Designing a minibinder for YhcF

A phenylalanine on a helix of the target, flanked in sequence by glutamate and leucine, is a landmark of this site, where oily side chains lie among charged ones. The target is YhcF, a GntR-family transcriptional regulator from Oceanotoga, and the binder is a 64-residue, two-helix miniprotein.

Target sequence: MIKIKINYSSNTPLFIQIAQAIEDDIISGIYKEDEMIISTTQLSKLLNINPTTAVKAVGLLNEENILYKKRGVGMFVSKGALEIIMEKRKNEFFNKKVKEFLDEAFKIGLNTNQIIEILRKESENRK

Starting binder: SSPLERLLQSVEDLRKDIRIFLAYGNFSPEQRKSLRFLGRALRAFAKELRRQIRAEKAAEAAAQ

The two are predicted to dock like this:
Amino acid sequence: MIKIKINYSSNTPLFIQIAQAIEDDIISGIYKEDEMIISTTQLSKLLNINPTTAVKAVGLLNEENILYKKRGVGMFVSKGALEIIMEKRKNEFFNKKVKEFLDEAFKIGLNTNQIIEILRKESENRK
Amino acid sequence: SSPLERLLQSVEDLRKDIRIFLAYGNFSPEQRKSLRFLGRALRAFAKELRRQIRAEKAAEAAAQ
């Protein structure tokens, strides 16, 4: 069963959060390659969300080749989906999420030296 | 949400990705060492941010 925490205070659109939850299930092995995923109708009911949001989330994964469609049957996990997801997440981490963290830290008045020192607090190695 | 809460959320987003990378990612031993270090540092930062958020909320409640 898909478990998703919707964060309404996040800047991440809801359909992206749902797509990421499906990706997490693929990463963890809940959904395997060529396995049919939960339908958009069932997903919208499970999460109590607008059906168009569920369709958008699944559509995004289909556009990215993480899912493939069998017409009249449903949506299935693509071969190589895990590799596609991990590469996308690595790129977003290094090109987007680190920058967002720094931007938020700067907004509260931290400077570069303060950020470095905060991160260095765990720098004492444990052997 | 407050500025501290937004910063905490960005920290938690990074921590989630690092856990996934360590569990399922294909990284060199050197990269894994750096990811573990960063993960520990961000965990400590998140703990401190949560303390400050609680202190802010307690101060706001006392002022009312």
């Amino acid at each position: 069963m898909i478990k998703i925490k919707i964060n309404y205070s996040s800047n991440t659109p809801l359909f992206i959060q749902i797509a990421q939850a499906i990706e997490d299930d693929i990463i963890s092995g809940i959904y395997k390659e060529d396995e049919m995923i939960i339908s958009t109708t069932q997903l919208s009911k499970l999460l109590n969300i607008n059906p168009t949001t569920a369709v958008k989330a699944v559509g995004l994964l289909n556009e990215e080749n993480i899912l493939y469609k069998k017409r009249g049957v449903g949506m299935f996990v693509s071969k190589g989906a895990l590799e596609i997801i991990m590469e996308k997440r690595k790129n977003e981490f290094f090109n987007k999420k680190v920058k967002e963290f720094l931007d938020e830290a700067f907004k509260i008045g931290l400077n570069t030296n303060q950020i470095i020192e905060i991160l260095r607090k765990e720098s004492e190695n444990r052997k | 949400s407050s500025p501290l809460e937004r910063l905490l959320q960005s920290v938690e987003d990074l921590r989630k990705d690092i856990r996934i990378f360590l569990a399922y990612g294909n990284f060199s031993p050197e990269q894994r060492k750096s990811l573990r270090f960063l993960g520990r540092a961000l965990r400590a930062f998140a703990k401190e941010l949560r303390r400050q958020i609680r202190a802010e909320k307690a101060a706001e409640a006392a002022a009312q």

All structures and binding verdicts here are computed, with no experiment behind them. Each mutant is built from and compared with the best design so far, called the template. Edited residues belong to the binder, and the residues they touch belong to the target.

Mutant 1. Leu14 nestles among the target's Phe93, Lys97, Val98 and Phe101, while Ala41 meets Leu119. Would Leu14→Ile + Ala41→Ile tighten or loosen the predicted grip? Result: Loosen it greatly. No reliable complex emerges. Isoleucine branches close to the backbone and may fit poorly at either position.

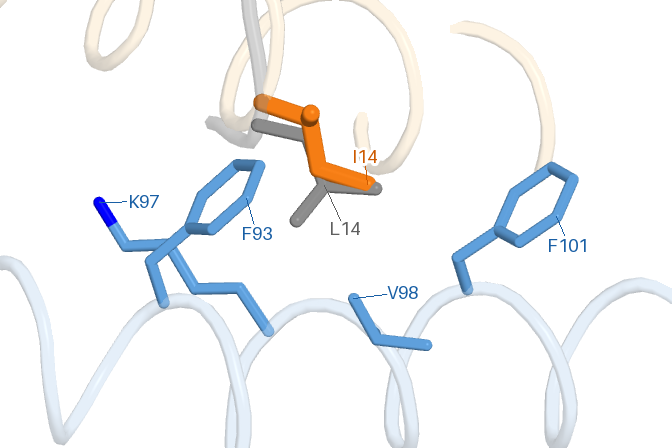
Leu14→Ile beside target Phe93, Lys97, Val98 and Phe101, with the old side chain gray, the new orange and the target blue. These views use one predicted model apiece and draw its polar contacts as dashes; the text counts only contacts that most of the models share.

Mutant 2. Lys16 forms a salt bridge with target Asp24, and Phe37 rests on Ser123. Does Lys16→Tyr + Phe37→Tyr undermine the template's predicted binding? Result: No, it builds on it and becomes the template. Tyr16 lies against Asp24 and hydrogen-bonds to it, Tyr37 keeps Ser123, and binder Arg40 no longer crowds the like-charged target Arg126. Combining ring contact with a hydrogen bond may help, though neither edit is isolated.

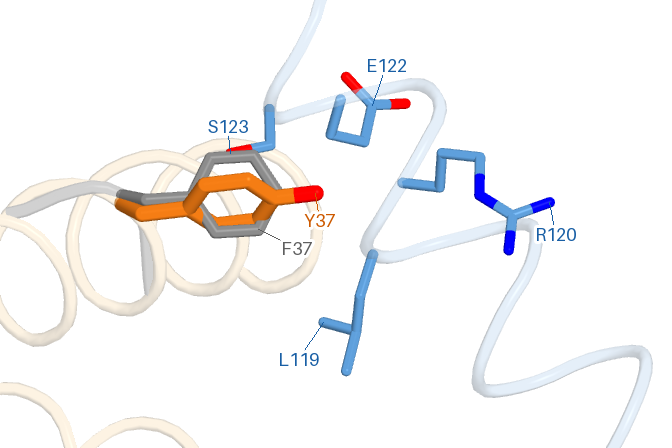
Phe37→Tyr near target Leu119, Glu122 and Ser123.

Mutant 3. Gln9 grazes target Asn7, while Phe21 sits among Met86, Arg89, Lys90 and Phe93. Is Gln9→His + Phe21→Trp predicted to bind worse? Result: Yes, far worse. Its placement on the target is uncertain. Since Gln9 is peripheral, tryptophan's bulk is the likelier cause.

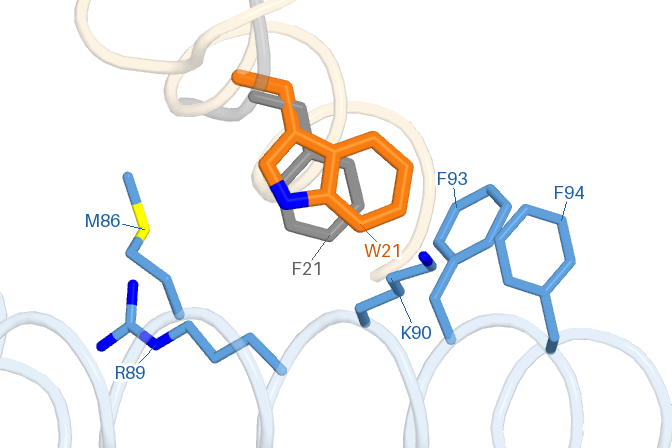
Phe21→Trp among target Met86, Arg89, Lys90 and Phe93.

Mutant 4. Leu14 fills the space between target Phe93 and Phe101, and Ala44 touches Glu122. Is Leu14→Tyr + Ala44→Tyr expected to bind more tightly? Result: No, much more weakly. The modelling settles on no convincing arrangement, perhaps because either large ring could prop the helices away from the target.

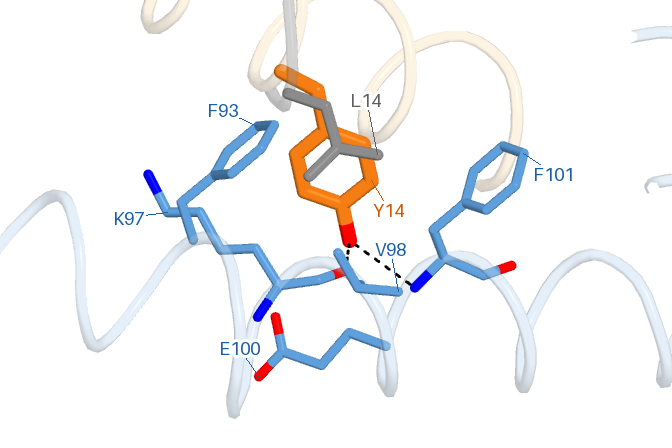
Leu14→Tyr near target Phe93, Lys97, Val98 and Phe101.

Mutant 5. Ile20 contacts target Ile27 and Met86, and Tyr37 leans on Ser123. Does Ile20→Val + Tyr37→Leu disrupt the modelled association? Result: No, it is about the same, and the template stays. Both replacements keep their partners, suggesting that smaller oily side chains suffice here.

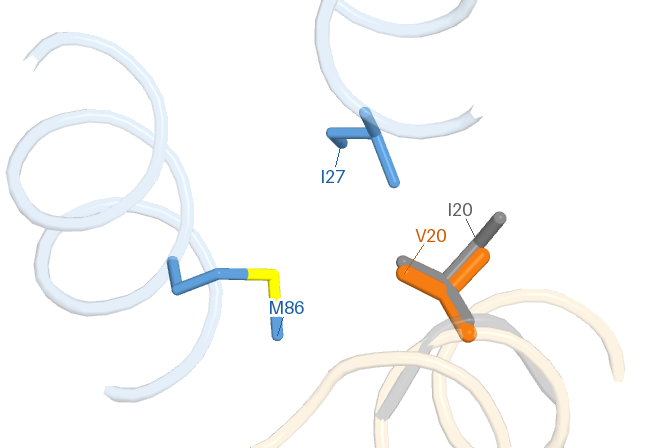
Ile20→Val beside target Ile27 and Met86.

Mutant 6. Ile18 and Phe21 both press against target Phe93. In which direction does Ile18→Thr + Phe21→Asp push predicted binding? Result: Sharply downward. No dependable binding geometry remains. Both edits put polar groups against an aromatic ring, and burying aspartate's charge is probably costly despite the nearby target Arg89 and Lys90.

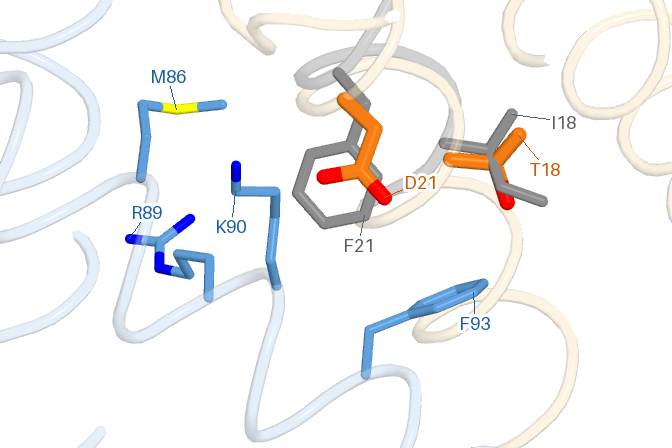
Ile18→Thr + Phe21→Asp, laid onto the earlier design's pose, near target Met86, Arg89, Lys90 and Phe93.

Mutant 7. Ile20 lies on target Ile27 and Met86, while Phe27, in the binder's loop, meets Lys90. Would Ile20→Thr + Phe27→Met tighten or loosen the predicted grip? Result: Neither, likely, so the template stands. Thr20 keeps both partners, while Met27 finds no lasting one. The loop contact seems dispensable.

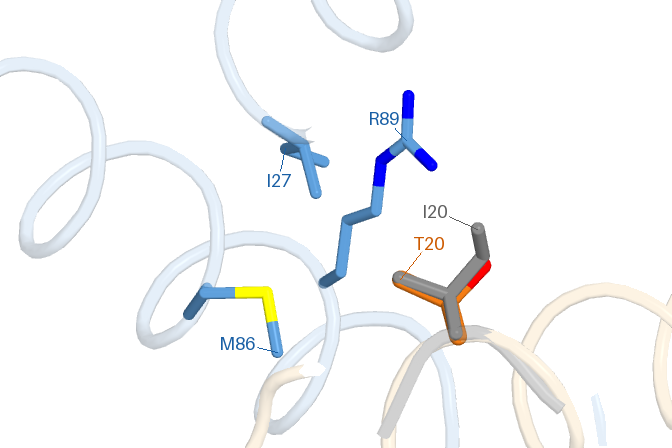
Ile20→Thr near target Ile27, Met86 and Arg89.

Mutant 8. Ser10 touches target Phe101, and Ala44 touches Glu122. Does Ser10→Lys + Ala44→Gly undermine the modelled interface? Result: No, it improves it, and both edits carry forward. Lys10 stretches along Glu100, Phe101 and Glu104, forming a salt bridge with Glu100, while Gly44 only skims Glu122. Lysine's carbon chain and positive tip plausibly suit this aromatic, acidic patch, though glycine may contribute.

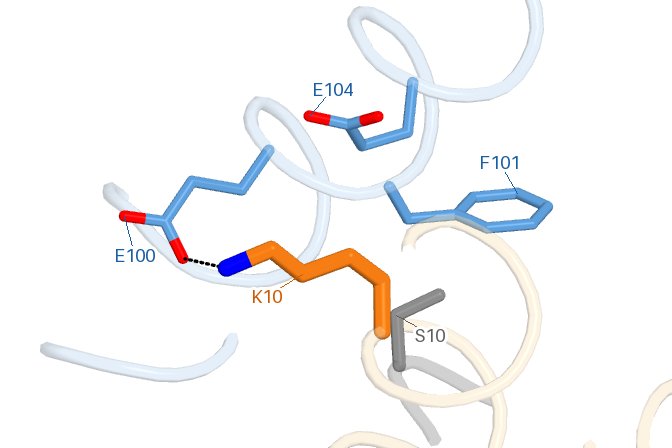
Ser10→Lys beside target Glu100, Phe101 and Glu104.

Mutant 9. Phe21 occupies the hollow between target Met86 and Phe93, and Tyr24 covers Ile27 and Ser28. Is Phe21→Tyr + Tyr24→Ile predicted to bind worse? Result: Yes, by a wide margin. The complex cannot be modelled with confidence. The added hydroxyl may be unwelcome in that hollow, or the ring at 24 may be missed.

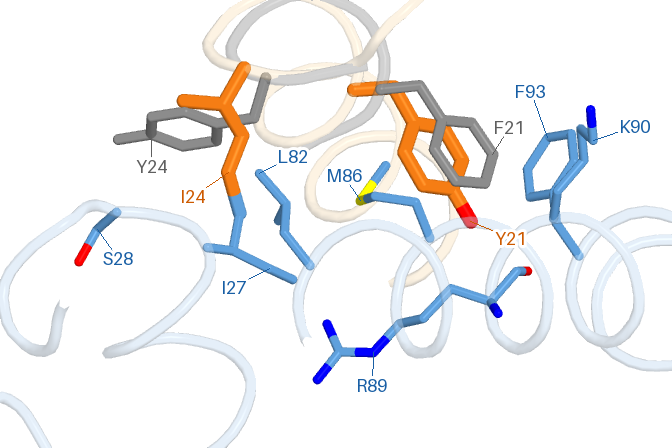
Phe21→Tyr + Tyr24→Ile near target Ile27, Ser28, Met86 and Phe93.

Mutant 10. Phe21 spans target Met86, Arg89, Lys90 and Phe93, and Tyr37 contacts Ser123. Is Phe21→Leu + Tyr37→His expected to bind more tightly? Result: No, more weakly. Leu21 loses Met86 and Arg89, although binder Tyr24 now reaches Met86, and His37 hardly meets Ser123. Leucine probably underfills a space that suits phenylalanine.

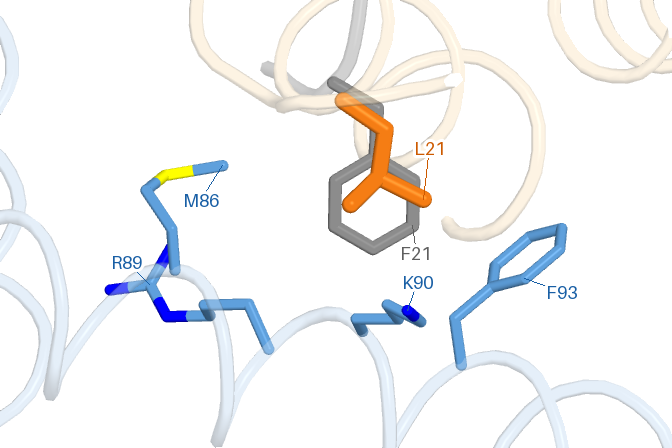
Phe21→Leu among target Met86, Arg89, Lys90 and Phe93.

Mutant 11. Pro3 brushes target Glu104 and Ile108, while Tyr24 rests on Ile27 and Ser28. Does Pro3→Met + Tyr24→Phe disrupt the modelled association? Result: Yes, it weakens it. Met3 settles against Ile108 and Phe24 keeps the same partners, so the contacts do not explain the decline.

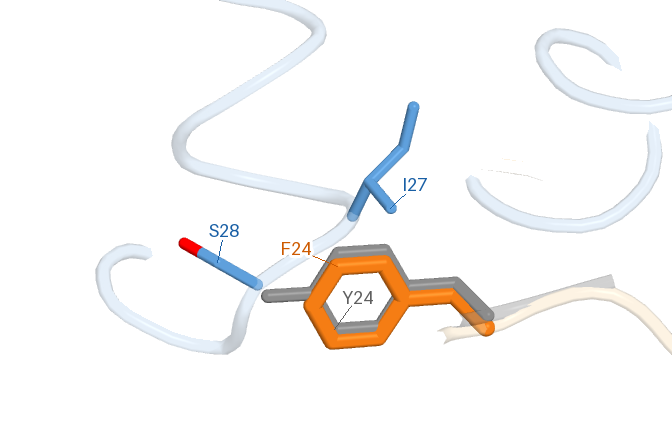
Tyr24→Phe beside target Ile27 and Ser28.

Mutant 12. Asp17 touches target Phe93 and forms a salt bridge with Lys97, while Leu42 just reaches Leu119. In which direction does Asp17→Gly + Leu42→Tyr push predicted binding? Result: Steeply downward. Tyr42 gains contact with Phe101 and Leu119, but Gly17 loses the salt bridge and most contact with Phe93. That loss may dominate, and glycine could also loosen the first helix.

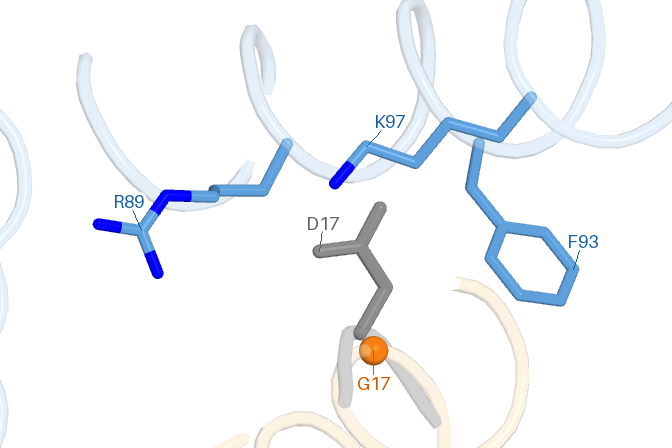
Asp17→Gly near target Arg89, Phe93 and Lys97.

Mutant 13. Leu7 lies across target Phe101, Glu104, Ala105 and Ile108, while Leu38 skims Phe93 and Leu119. Would Leu7→Ala + Leu38→Phe tighten or loosen the predicted grip? Result: Loosen it considerably. Ala7 falls short of Phe101 and Ala105, and binder Arg6 stops resting on Glu104. Phe38 meets Phe93, and binder Leu4 and Phe45 gain contacts, but these apparently cannot replace leucine's oily bulk.

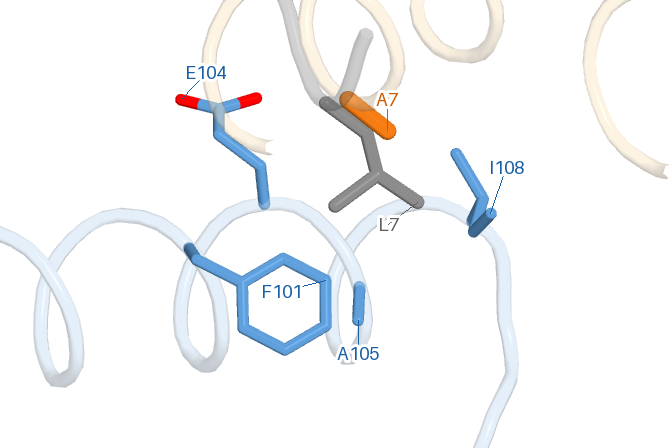
Leu7→Ala near target Phe101, Glu104, Ala105 and Ile108.

Mutant 14. Ala41 contacts target Leu119 and Ser123, while Lys47 has no consistent partner. Does Ala41→Gly + Lys47→Arg undermine the template's predicted binding? Result: No, it strengthens it and takes over as template. Gly41 makes a backbone hydrogen bond to Ser123, and Arg47 forms a salt bridge with Glu122. Binder Tyr37 gains hydrogen bonds to Ser123 and Glu124, and Leu42 settles on Leu119. Removing a methyl may let the second helix approach more closely, while arginine's reach may secure it.

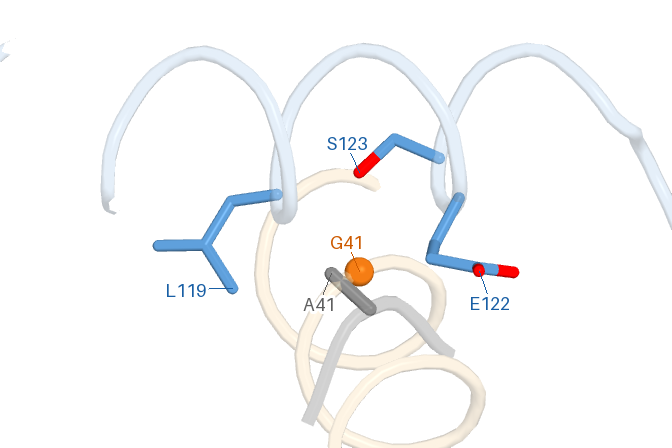
Ala41→Gly beside target Leu119, Glu122 and Ser123.

Mutant 15. Pro3 grazes target Ile108, and Leu42 sits against Leu119. Is Pro3→Ile + Leu42→Asn predicted to bind worse? Result: Yes, much worse. Ile3 reaches Lys107 and Ile108, but Asn42 nearly loses Leu119, and binder Arg6 comes near the like-charged target Lys107. Asparagine may suit this oily spot poorly, and proline may matter for starting the helix.

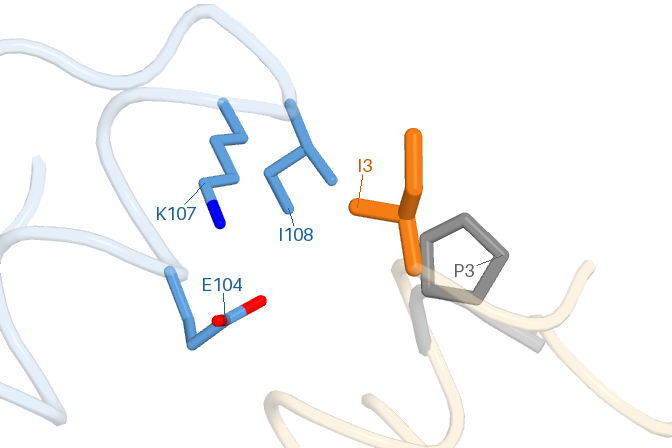
Pro3→Ile near target Glu104, Lys107 and Ile108.

Mutant 16. Tyr37 hydrogen-bonds to target Ser123 and Glu124, while Phe45 contacts Phe101, Ile118 and Leu119. Is Tyr37→Leu + Phe45→Trp expected to bind more tightly? Result: No, binding is essentially unchanged, and the template stays. Trp45 extends to Leu110 and Ile115, but the hydrogen bonds from binder positions 37 and 41 disappear. Gains and losses may cancel.

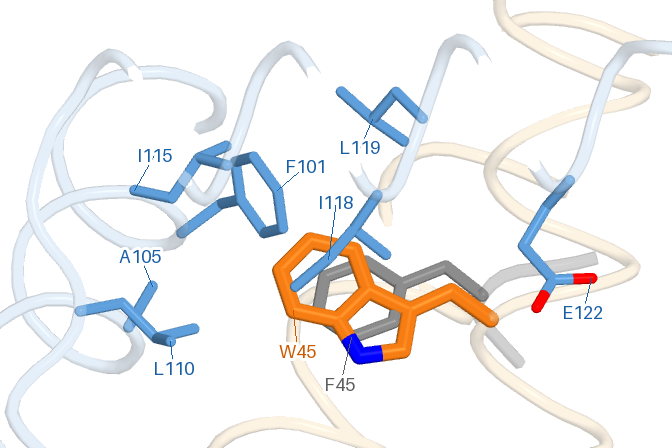
Phe45→Trp among target Phe101, Leu110, Ile115, Ile118 and Leu119.

Mutant 17. Arg32 makes no lasting target contact, and Phe45 nestles against Phe101, Ile118 and Leu119. Does Arg32→Lys + Phe45→Leu disrupt the modelled association? Result: No, it holds about level, and neither edit is kept. Lys32 stays unengaged and Leu45 retains the same partners, suggesting that this pocket needs oiliness more than a ring.

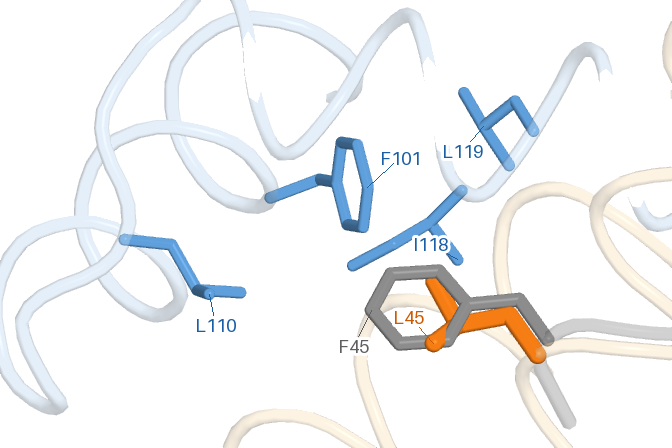
Phe45→Leu near target Phe101, Ile118 and Leu119.

The best design overall is mutant 14, carrying Ser10→Lys + Lys16→Tyr + Phe37→Tyr + Ala41→Gly + Ala44→Gly + Lys47→Arg. It is predicted to bind far better than the start, with a confidently modelled interface.

Final binder: SSPLERLLQKVEDLRYDIRIFLAYGNFSPEQRKSLRYLGRGLRGFARELRRQIRAEKAAEAAAQ

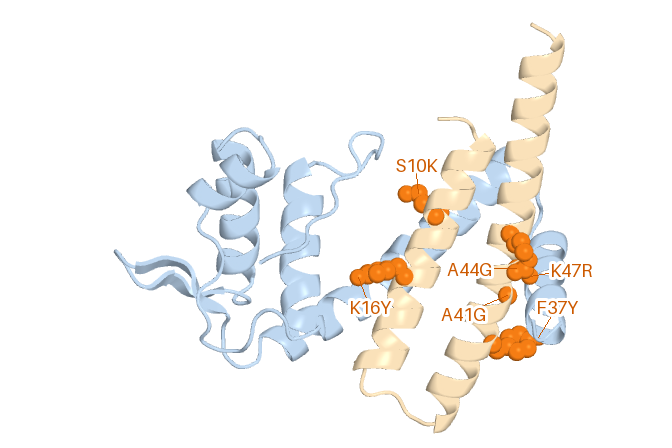
The final complex, with the target pale blue, the binder pale orange and changed side chains as orange spheres.

What does this target want? Because edits came in pairs, preferences at single positions are inferences. The predictions favor an oily stripe on the binder's first helix, with Leu7, Leu14, Ile18 and Phe21 covering the surface around target Phe93 and Phe101. Around it they favor matched polar partners: binder Lys10 with target Glu100, Tyr16 with Asp24, Asp17 with Lys97, and Arg47 with Glu122. On the second helix they favor glycine at 41 and 44, leucine at 42 and a sizeable hydrophobic side chain at 45. Binder positions 20, 27, 32 and 37 appear more forgiving.

The predictions argue against replacing binder Leu14 or Phe21, even with close relatives, shrinking Leu7, removing Asp17's charge or adding bulk at 41 and 44. Every mutant that altered Pro3, Tyr24 or Leu42 also fared worse, so these are best left in place.